Fitting a nanobody to ribosomal protein bS16c

Burying a greasy side chain is usually favorable, but burying a polar group is costly unless it finds a hydrogen-bond partner. Our site on small ribosomal subunit protein bS16c poses both problems at once, with helical leucines and isoleucines lying among glutamines and loop backbone.

The target sequence: MVKLRLKRYGRKKQPSYRIVVMDSRNKRDGKAIEELGFYNPINNETRVDISKVLQRLAQGAQTTRTVQNILNKAQIIAKENN

The starting nanobody: EVQLVESGGGLVQPGGSLRLSCTASGMISSNNYMGWYRQAPGNQRELAATIYSYGFEIYADSVKGRFTISRDKNTVYLQMNSLKPEDTAVYYCHLLPRGSSGYYVNYWGQGTQVTVSS

Modelled complex:
Amino acid sequence: MVKLRLKRYGRKKQPSYRIVVMDSRNKRDGKAIEELGFYNPINNETRVDISKVLQRLAQGAQTTRTVQNILNKAQIIAKENN
Amino acid sequence: EVQLVESGGGLVQPGGSLRLSCTASGMISSNNYMGWYRQAPGNQRELAATIYSYGFEIYADSVKGRFTISRDKNTVYLQMNSLKPEDTAVYYCHLLPRGSSGYYVNYWGQGTQVTVSS
Repeated sequence: MVKLRLKRYGRKKQPSYRIVVMDSRNKRDGKAIEELGFYNPINNETRVDISKVLQRLAQGAQTTRTVQNILNKAQIIAKENN
Repeated sequence: EVQLVESGGGLVQPGGSLRLSCTASGMISSNNYMGWYRQAPGNQRELAATIYSYGFEIYADSVKGRFTISRDKNTVYLQMNSLKPEDTAVYYCHLLPRGSSGYYVNYWGQGTQVTVSS
């Protein structure tokens, strides 16, 4: 099973994150199978390949709660106002 | 339980058109994607088109401009125009409900064959 997670990019005072596909728990942590996009927490800029995100979810991938929140905020998996 | 009932496949010549439909029934959250994934022999199942509850549409690059997805609540339609042999596949209706804490459940139809050949 694979999971969509954040992976920290860079170590300086300018944090940025990649949204990545990771292996199941039987693989080493930190190895990314695929990069789906990035998230900049300073300005809340989010850029993802929506088709790839949906393709992975359709294949049974899950996300962390943090990634789910980012995708919701960027209206990729948006919630209705009603 | 959620059930997906789909129809509309068939055999058509290149350049022809087909219209697929799918209706979801059961307990379904309001915020979801419904759409179509397709699988040609020897390939993985891949996105063709999907539409969110607000009508936000997503298409694979290979079908943009030729396929049009539309939605009326729990029924989705895929209008497929200018069909090519490369579109030949089993088309599966798909429902992705809103996840909970990053956990998502996928629902699939039985699939309908679309064959495009001269």

Numbering runs sequentially along each chain, not by an antibody scheme. Every structure here is computed, and every effect comes from comparing modelled interfaces, not from measurement. Each variant is built on the incumbent, the best design so far, and judged against it. Mutated residues are always the binder's, and the residues they contact are the target's.

Q: Gly102 in CDR3 hydrogen-bonds through its backbone to the target's Thr63 and Gln68. Does G102P improve binding, or is it a liability?

A: It's a predicted liability. Proline loses those bonds and only grazes Gln62 and Thr63. With no amide hydrogen and a constrained backbone, it probably cannot copy glycine's fit.

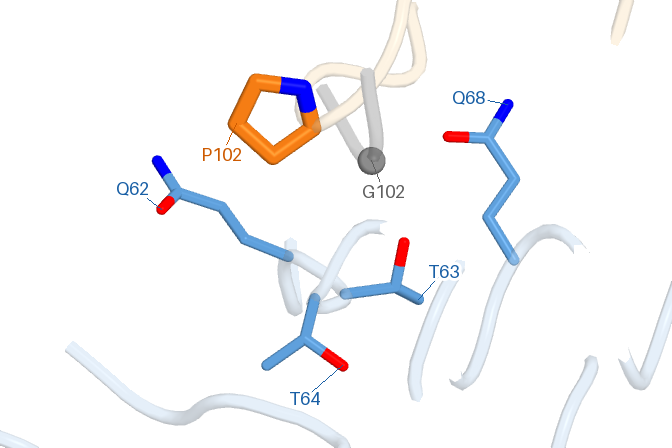
G102P near target Gln62, Thr63 and Gln68, with the old side chain gray, the new one orange and target residues blue. These views use one predicted model apiece and draw its polar contacts as dashes; the text goes by what most predictions agree on, which may be fewer bonds.

Q: Ser53 in CDR2 has no steady partner. Should we prioritize S53R when choosing which binders to make?

A: Yes; predicted binding rises, and this variant becomes the incumbent. Arg53 has no steady partner either, and the binder's Tyr52 stops packing against Ala78, so the contacts do not explain the gain.

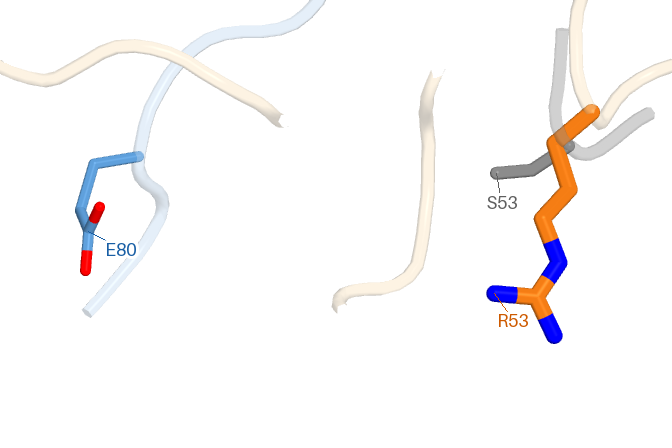
S53R, shown with target Glu80.

Q: In CDR3, Ser101 brushes Thr63, Arg65 and Gln68, while Val105 makes no lasting contact. Do S101Y and V105P leave affinity intact?

A: Predicted affinity actually increases, and both are carried forward. Tyr101 lies against Arg65, and the binder's Tyr104 gains packing with Ala78. Pro105 has no steady partner but may stiffen the loop. We cannot divide the credit.

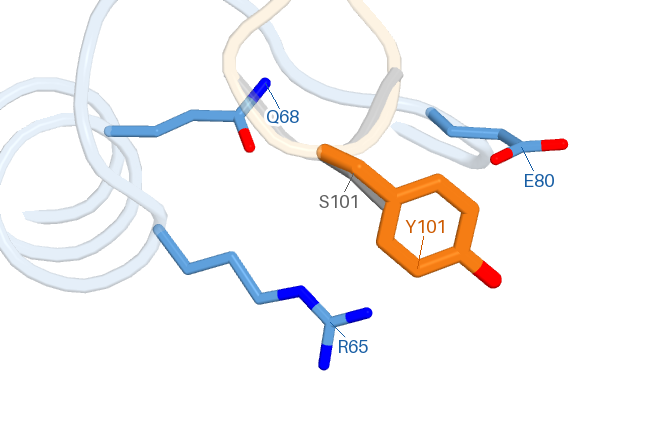
S101Y beside target Arg65, Gln68 and Glu80.

Q: Tyr33 in CDR1 rests on Leu54 and Ile76 and hydrogen-bonds to the Ile76 backbone. Is Y33D an improvement or a liability?

A: A severe predicted liability, with no reliable binding arrangement to inspect. A short, charged aspartate probably can neither cover this greasy patch nor reach the backbone as tyrosine does.

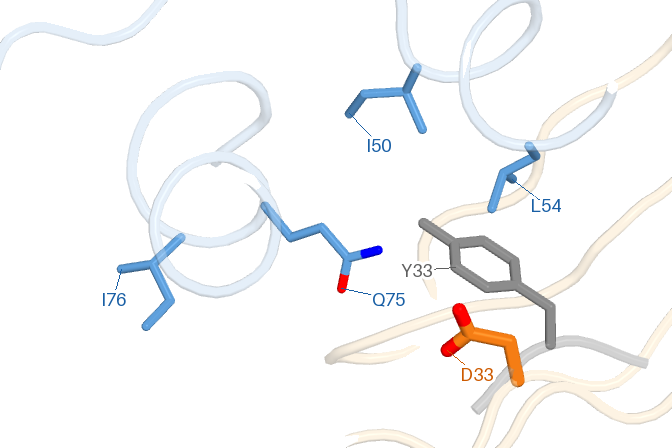
Y33D with target Ile50, Leu54, Gln75 and Ile76.

Q: Tyr52 in CDR2 skims Gln75 through Ala78, and Arg98 in CDR3 lies along Ala78, Lys79 and Glu80. Should we prioritize Y52L with R98Y?

A: No; predicted binding falls sharply. Leu52 has no steady contact, and Tyr98 settles on Ile77 and Ala78. The binder's Gly99 loses its hydrogen bond to Gln68, and its Tyr104 loses one to the Ala78 backbone. Either mutation could have disturbed the fit.

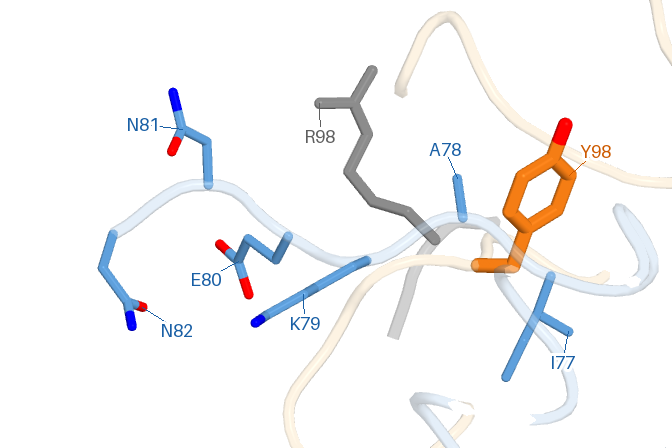
R98Y alongside the target stretch from Ile77 to Asn82.

Q: Asn32 in CDR1 has no regular partner; Asn106 in CDR3 hydrogen-bonds to the Leu57 backbone and touches Ala58. Does affinity survive N32Y with N106V?

A: No, predicted affinity drops steeply, and the placement of the binder becomes uncertain. Valine's side chain cannot hydrogen-bond, which is a plausible cause, although the added bulk at position 32 may also matter.

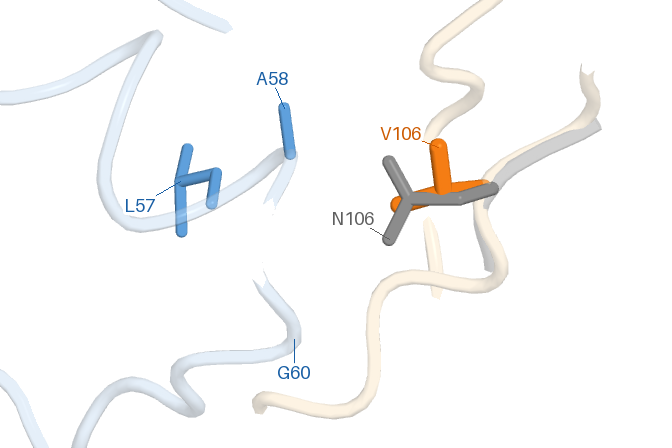
N106V near target Leu57, Ala58 and Gly60.

Q: Tyr33 covers Leu54 and Ile76 and bonds to the latter's backbone, while Leu96 in CDR3 meets Leu57. Do Y33L and L96M help or hurt?

A: They are predicted to hurt badly. Met96 still meets Leu57, but Leu33 keeps only Leu54. The binder's Tyr52 takes over the Ile76 contacts, while its Phe56 leaves Ile50. Greasiness alone seems insufficient at position 33, though methionine may share the blame.

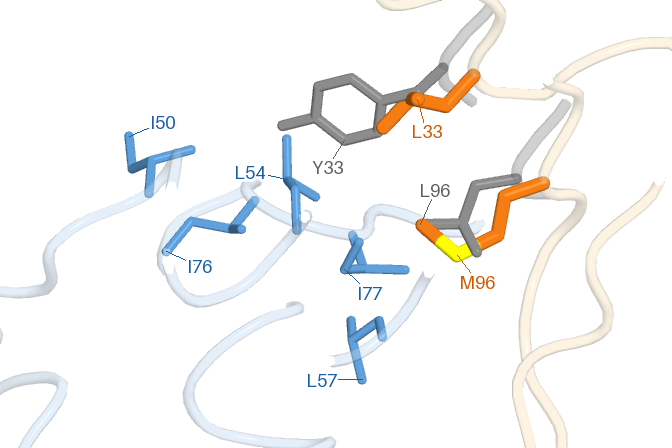
Y33L and L96M among target Ile50, Leu54, Leu57, Ile76 and Ile77.

Q: Ile58 in CDR2 touches Ile50. In CDR3, Gly99 makes backbone hydrogen bonds with Gln68, Ala78 and Glu80, and Tyr103 grazes Gln62. Should we prioritize I58V, G99Y and Y103G together?

A: No; expected binding falls a long way. Val58 contacts Ile50, Ser51 and Leu54, but Tyr99 only skims Gln68 and Asn72, and Gly103 hardly reaches Thr63. The backbone bonds of binder positions 99 and 102 disappear, suggesting that CDR3 no longer sits snugly.

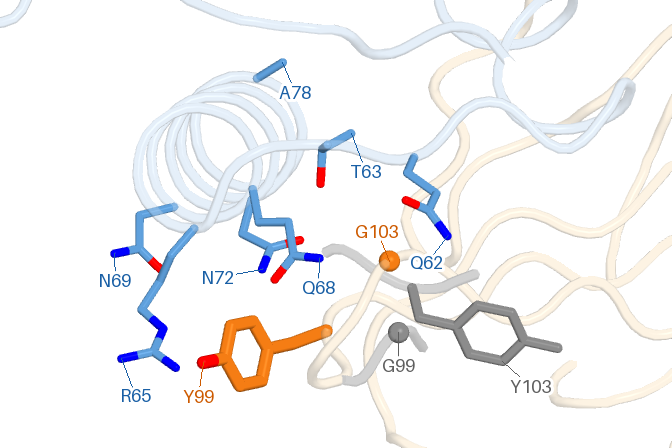
G99Y and Y103G near target Gln62, Thr63, Gln68 and Asn72.

Q: Ile58 rests on Ile50. Tyr104 in CDR3 nestles against Gln68, Ile77 and Ala78, hydrogen-bonding to Gln68 and the Ala78 backbone. Do I58M and Y104S preserve affinity?

A: No, predicted affinity collapses, and no dependable pose emerges. Serine keeps a hydroxyl but lacks the ring's bulk and reach, so it probably leaves a cavity. The methionine's part is unknown.

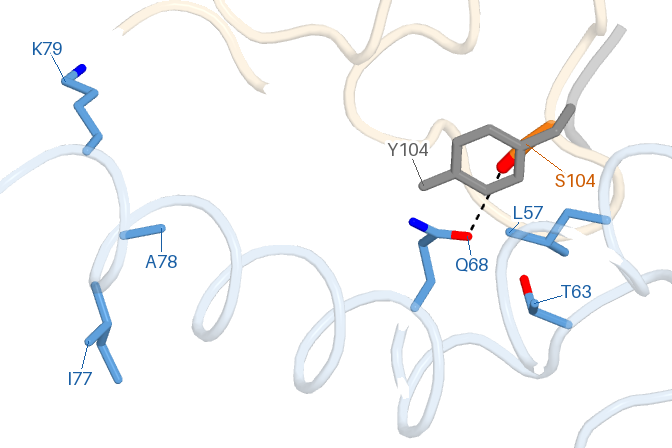
Y104S with target Leu57, Thr63, Gln68, Ile77 and Ala78.

Q: Again Ile58 starts out against Ile50. Does I58V alone improve binding, or is it a liability?

A: Neither; it is predicted to be about neutral, and the incumbent stays. Valine touches Ile50, Ser51 and Leu54, so a smaller branched hydrophobe seems adequate. This points to the CDR3 mutations as the trouble in the earlier triple variant.

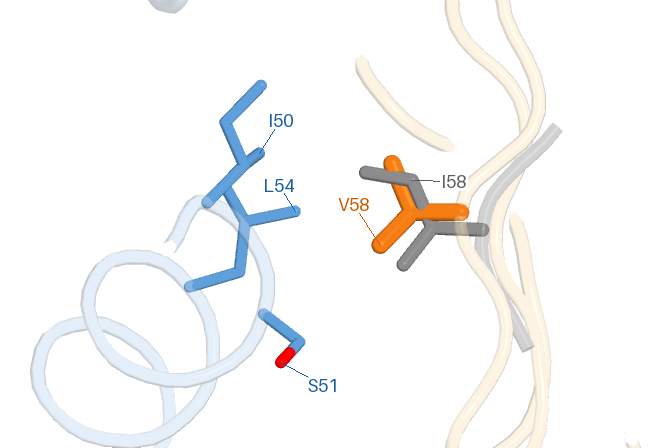
I58V beside target Ile50, Ser51 and Leu54.

Q: Tyr52 lightly touches Gln75 through Ala78, and Ser100 in CDR3 brushes Gln68 and Glu80. Does Y52L with S100Y deserve priority?

A: No; modelled binding falls heavily. Leu52 now grazes Ile50 and Leu54, and Tyr100 only skims Gln68. The binder's Phe56 loses Ile50, and its Arg98 loses Lys79 and Glu80. Suspicion falls on Y52L, common to two poor variants, but it has not been isolated.

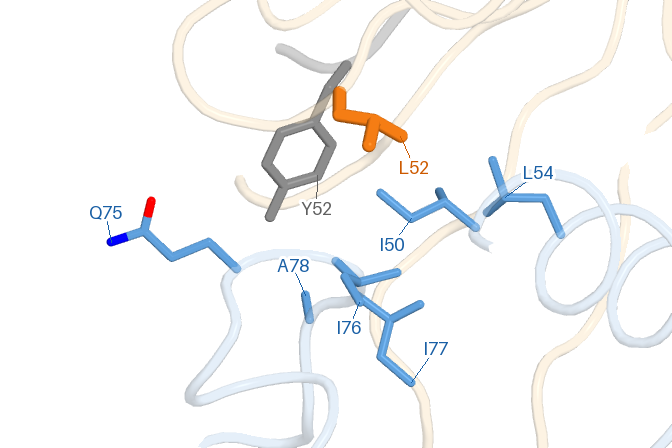
Y52L with target Ile50, Leu54 and Gln75 through Ala78.

Q: Tyr33 holds Leu54 and Ile76, and Gly102 bonds to Thr63 and Gln68. Do Y33K and G102A leave affinity intact?

A: No, predicted affinity plunges, and the docking is too uncertain to read. Lysine brings charge to a greasy patch, and even alanine's methyl may crowd a close backbone approach. Either could be responsible.

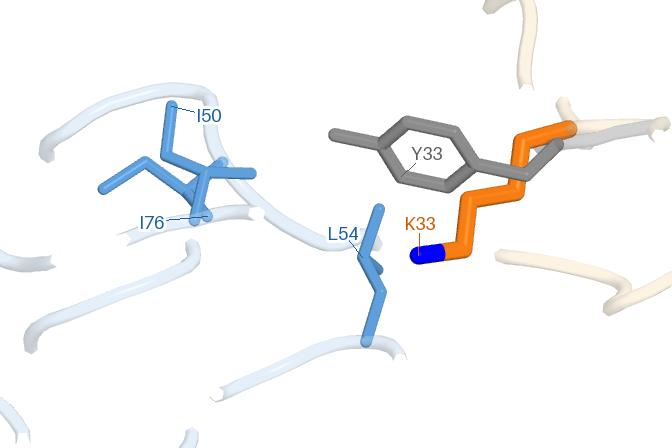
Y33K near target Ile50, Leu54 and Ile76, with the variant laid onto the earlier design's pose.

Q: In CDR3, Pro97 has no steady contact, Arg98 lies along Ala78 to Glu80, and Ser100 brushes Gln68 and Glu80. Are P97R, R98Y and S100Y together an improvement or a liability?

A: They improve predicted binding and give us a new incumbent. Tyr98 fits against Gln68, Ala78 and Lys79, while Arg97 just grazes Ile77 and Tyr100 grazes Gln68. The binder's Tyr33 and Tyr52 gain Ile77, and its Asn31 bonds to the Lys79 backbone, although its Tyr37 and Gly99 lose bonds to the Leu54 and Ala78 backbone, respectively.

A closer fit around the target's Ile77 loop may explain the gain, but no single mutation can claim it. Notice that both new tyrosines fared badly when paired with Y52L: a mutation's company matters.

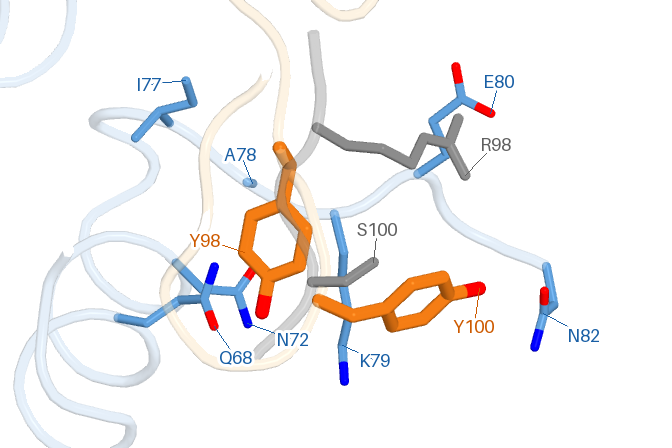
R98Y and S100Y near target Gln68, Asn72 and Ile77 through Glu80.

Q: In CDR1, Ile28 has no steady partner, while Asn31 bonds to the Lys79 backbone and touches Glu80. Tyr52 now meets Ile77 and bonds to the Ala78 backbone. Should we prioritize I28V, N31I and Y52L?

A: No; predicted binding falls. Val28 and Ile31 make no lasting contact, and Leu52 merely skims the target loop. The binder's Asn32 picks up Ile77 and the Ala78 backbone, but its Arg53 loses a bond to Gln75. Replacing polar groups that engage backbone with hydrocarbon is a likely cost.

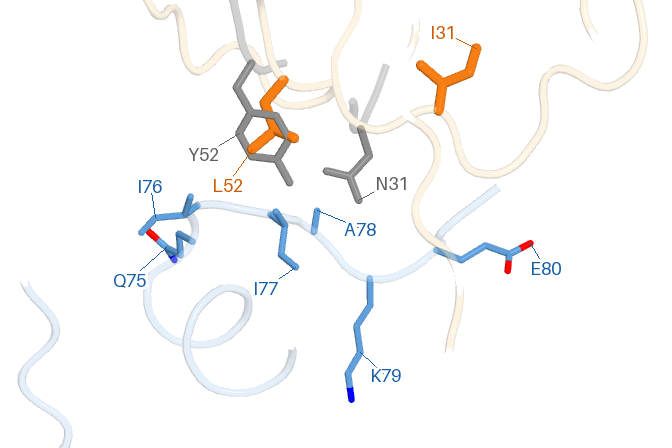
Y52L and N31I along target Gln75 through Glu80.

Q: Ser29 in CDR1 hydrogen-bonds to Glu80. Does S29T keep affinity intact?

A: No, predicted affinity drops. Threonine has a hydroxyl too, yet finds no steady partner, and the binder's Tyr33 trades Leu54 and Ile76 for a bond to the Ala78 backbone. The extra methyl may shift how CDR1 sits.

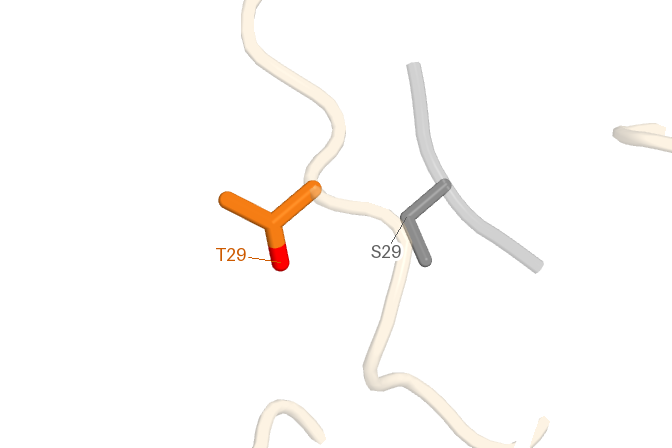
S29T, with the old binder laid onto the new pose and no target residue close enough to draw.

Q: Thr50 in CDR2 grazes Leu54, Tyr98 rests on Gln68, Ala78 and Lys79, and Gly99 bonds to Gln68. Do T50R, Y98R and G99A help or hurt?

A: They are a major predicted liability, leaving no trustworthy pose. Arg98 was workable in earlier incumbents, so a bulky charge near Leu54 or a methyl at position 99 seems the likelier culprit.

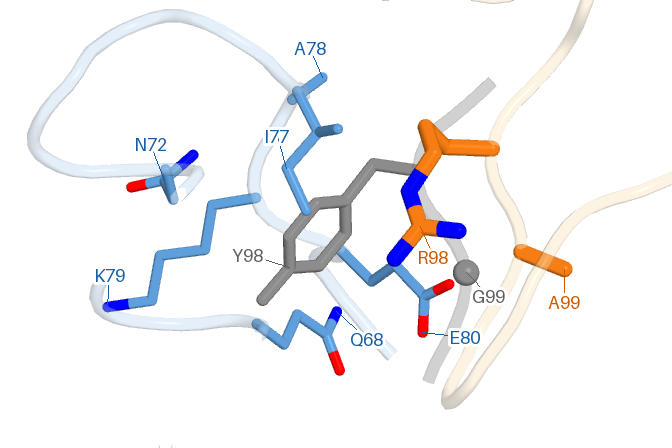
Y98R and G99A near target Gln68, Asn72 and Ile77 through Glu80.

Q: Tyr103 leans on Gln62. Should we prioritize Y103W?

A: No particular reason; predicted binding is essentially unchanged, and the incumbent stays. Tryptophan leans on the same glutamine, so the larger ring apparently finds nothing more to use.

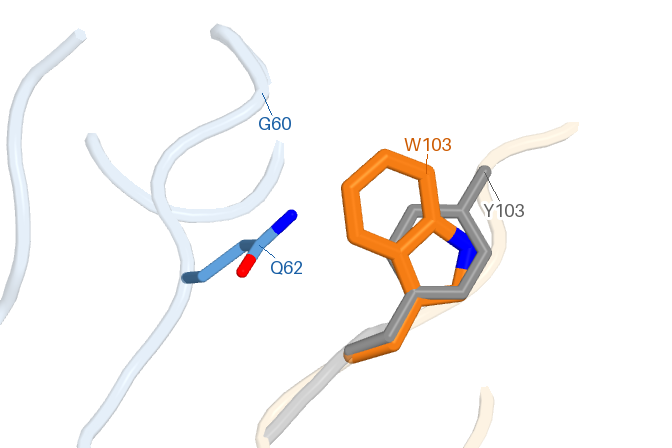
Y103W beside target Gly60 and Gln62.

Q: Tyr101 lies against Arg65. Does Y101D leave affinity intact?

A: Yes, predicted affinity is about the same, and we keep the incumbent. Asp101 makes a backbone hydrogen bond to Gln68, with no salt bridge to Arg65 evident. The binder's Tyr98 gains Asn72, while its Tyr103 loses Gln62. These exchanges may cancel, and the ring at position 101 appears dispensable.

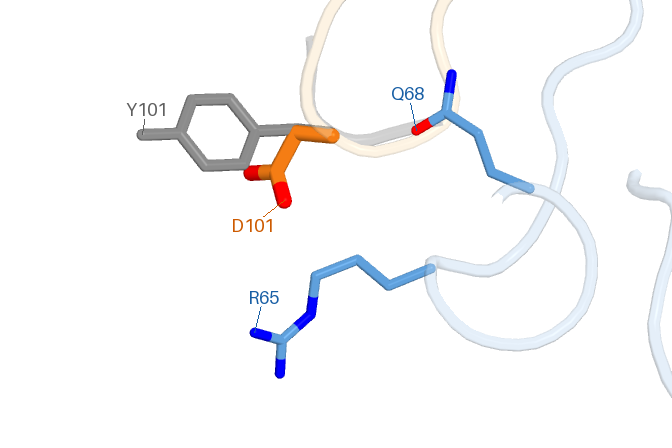
Y101D with target Arg65 and Gln68.

The best design carries S53R, P97R, R98Y, S100Y, S101Y and V105P. It is predicted to bind far better than the start, with a confidently modelled interface.

Its sequence: EVQLVESGGGLVQPGGSLRLSCTASGMISSNNYMGWYRQAPGNQRELAATIYRYGFEIYADSVKGRFTISRDKNTVYLQMNSLKPEDTAVYYCHLLRYGYYGYYPNYWGQGTQVTVSS

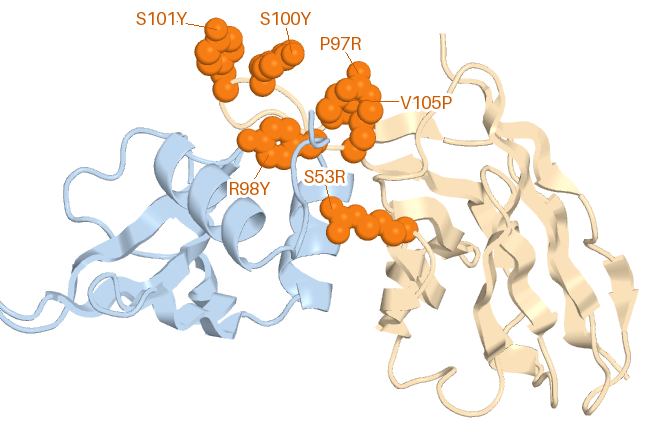
The final complex, with the target pale blue, the binder pale orange and side chains that differ from the start as orange spheres.

So what does this target want? The predictions favor covering its hydrophobic residues while satisfying the nearby polar groups. The binder's Tyr33 does both, spanning Leu54, Ile76 and Ile77 and bonding to backbone. Its Tyr104 does likewise around Leu57, Ile77 and Gln68, and its Tyr52 and Tyr98 line the target loop from Ile77 to Lys79. Binder Leu96 meets Leu57 and Ile77, while Phe56 and either isoleucine or valine at position 58 cover Ile50.

They also favor glycine at binder positions 99 and 102, where the backbone approaches Gln68 and Thr63, and small hydrogen-bonding side chains at Ser29, Asn31 and Asn106. Positions 101 and 103 accept the single substitutions tried. The predictions disfavor charge or lost reach at position 33, proline at 102 and threonine at 29. They also argue against leucine at 52, serine at 104, valine at 106 and side chains at 99, though those warnings rest on combined mutations.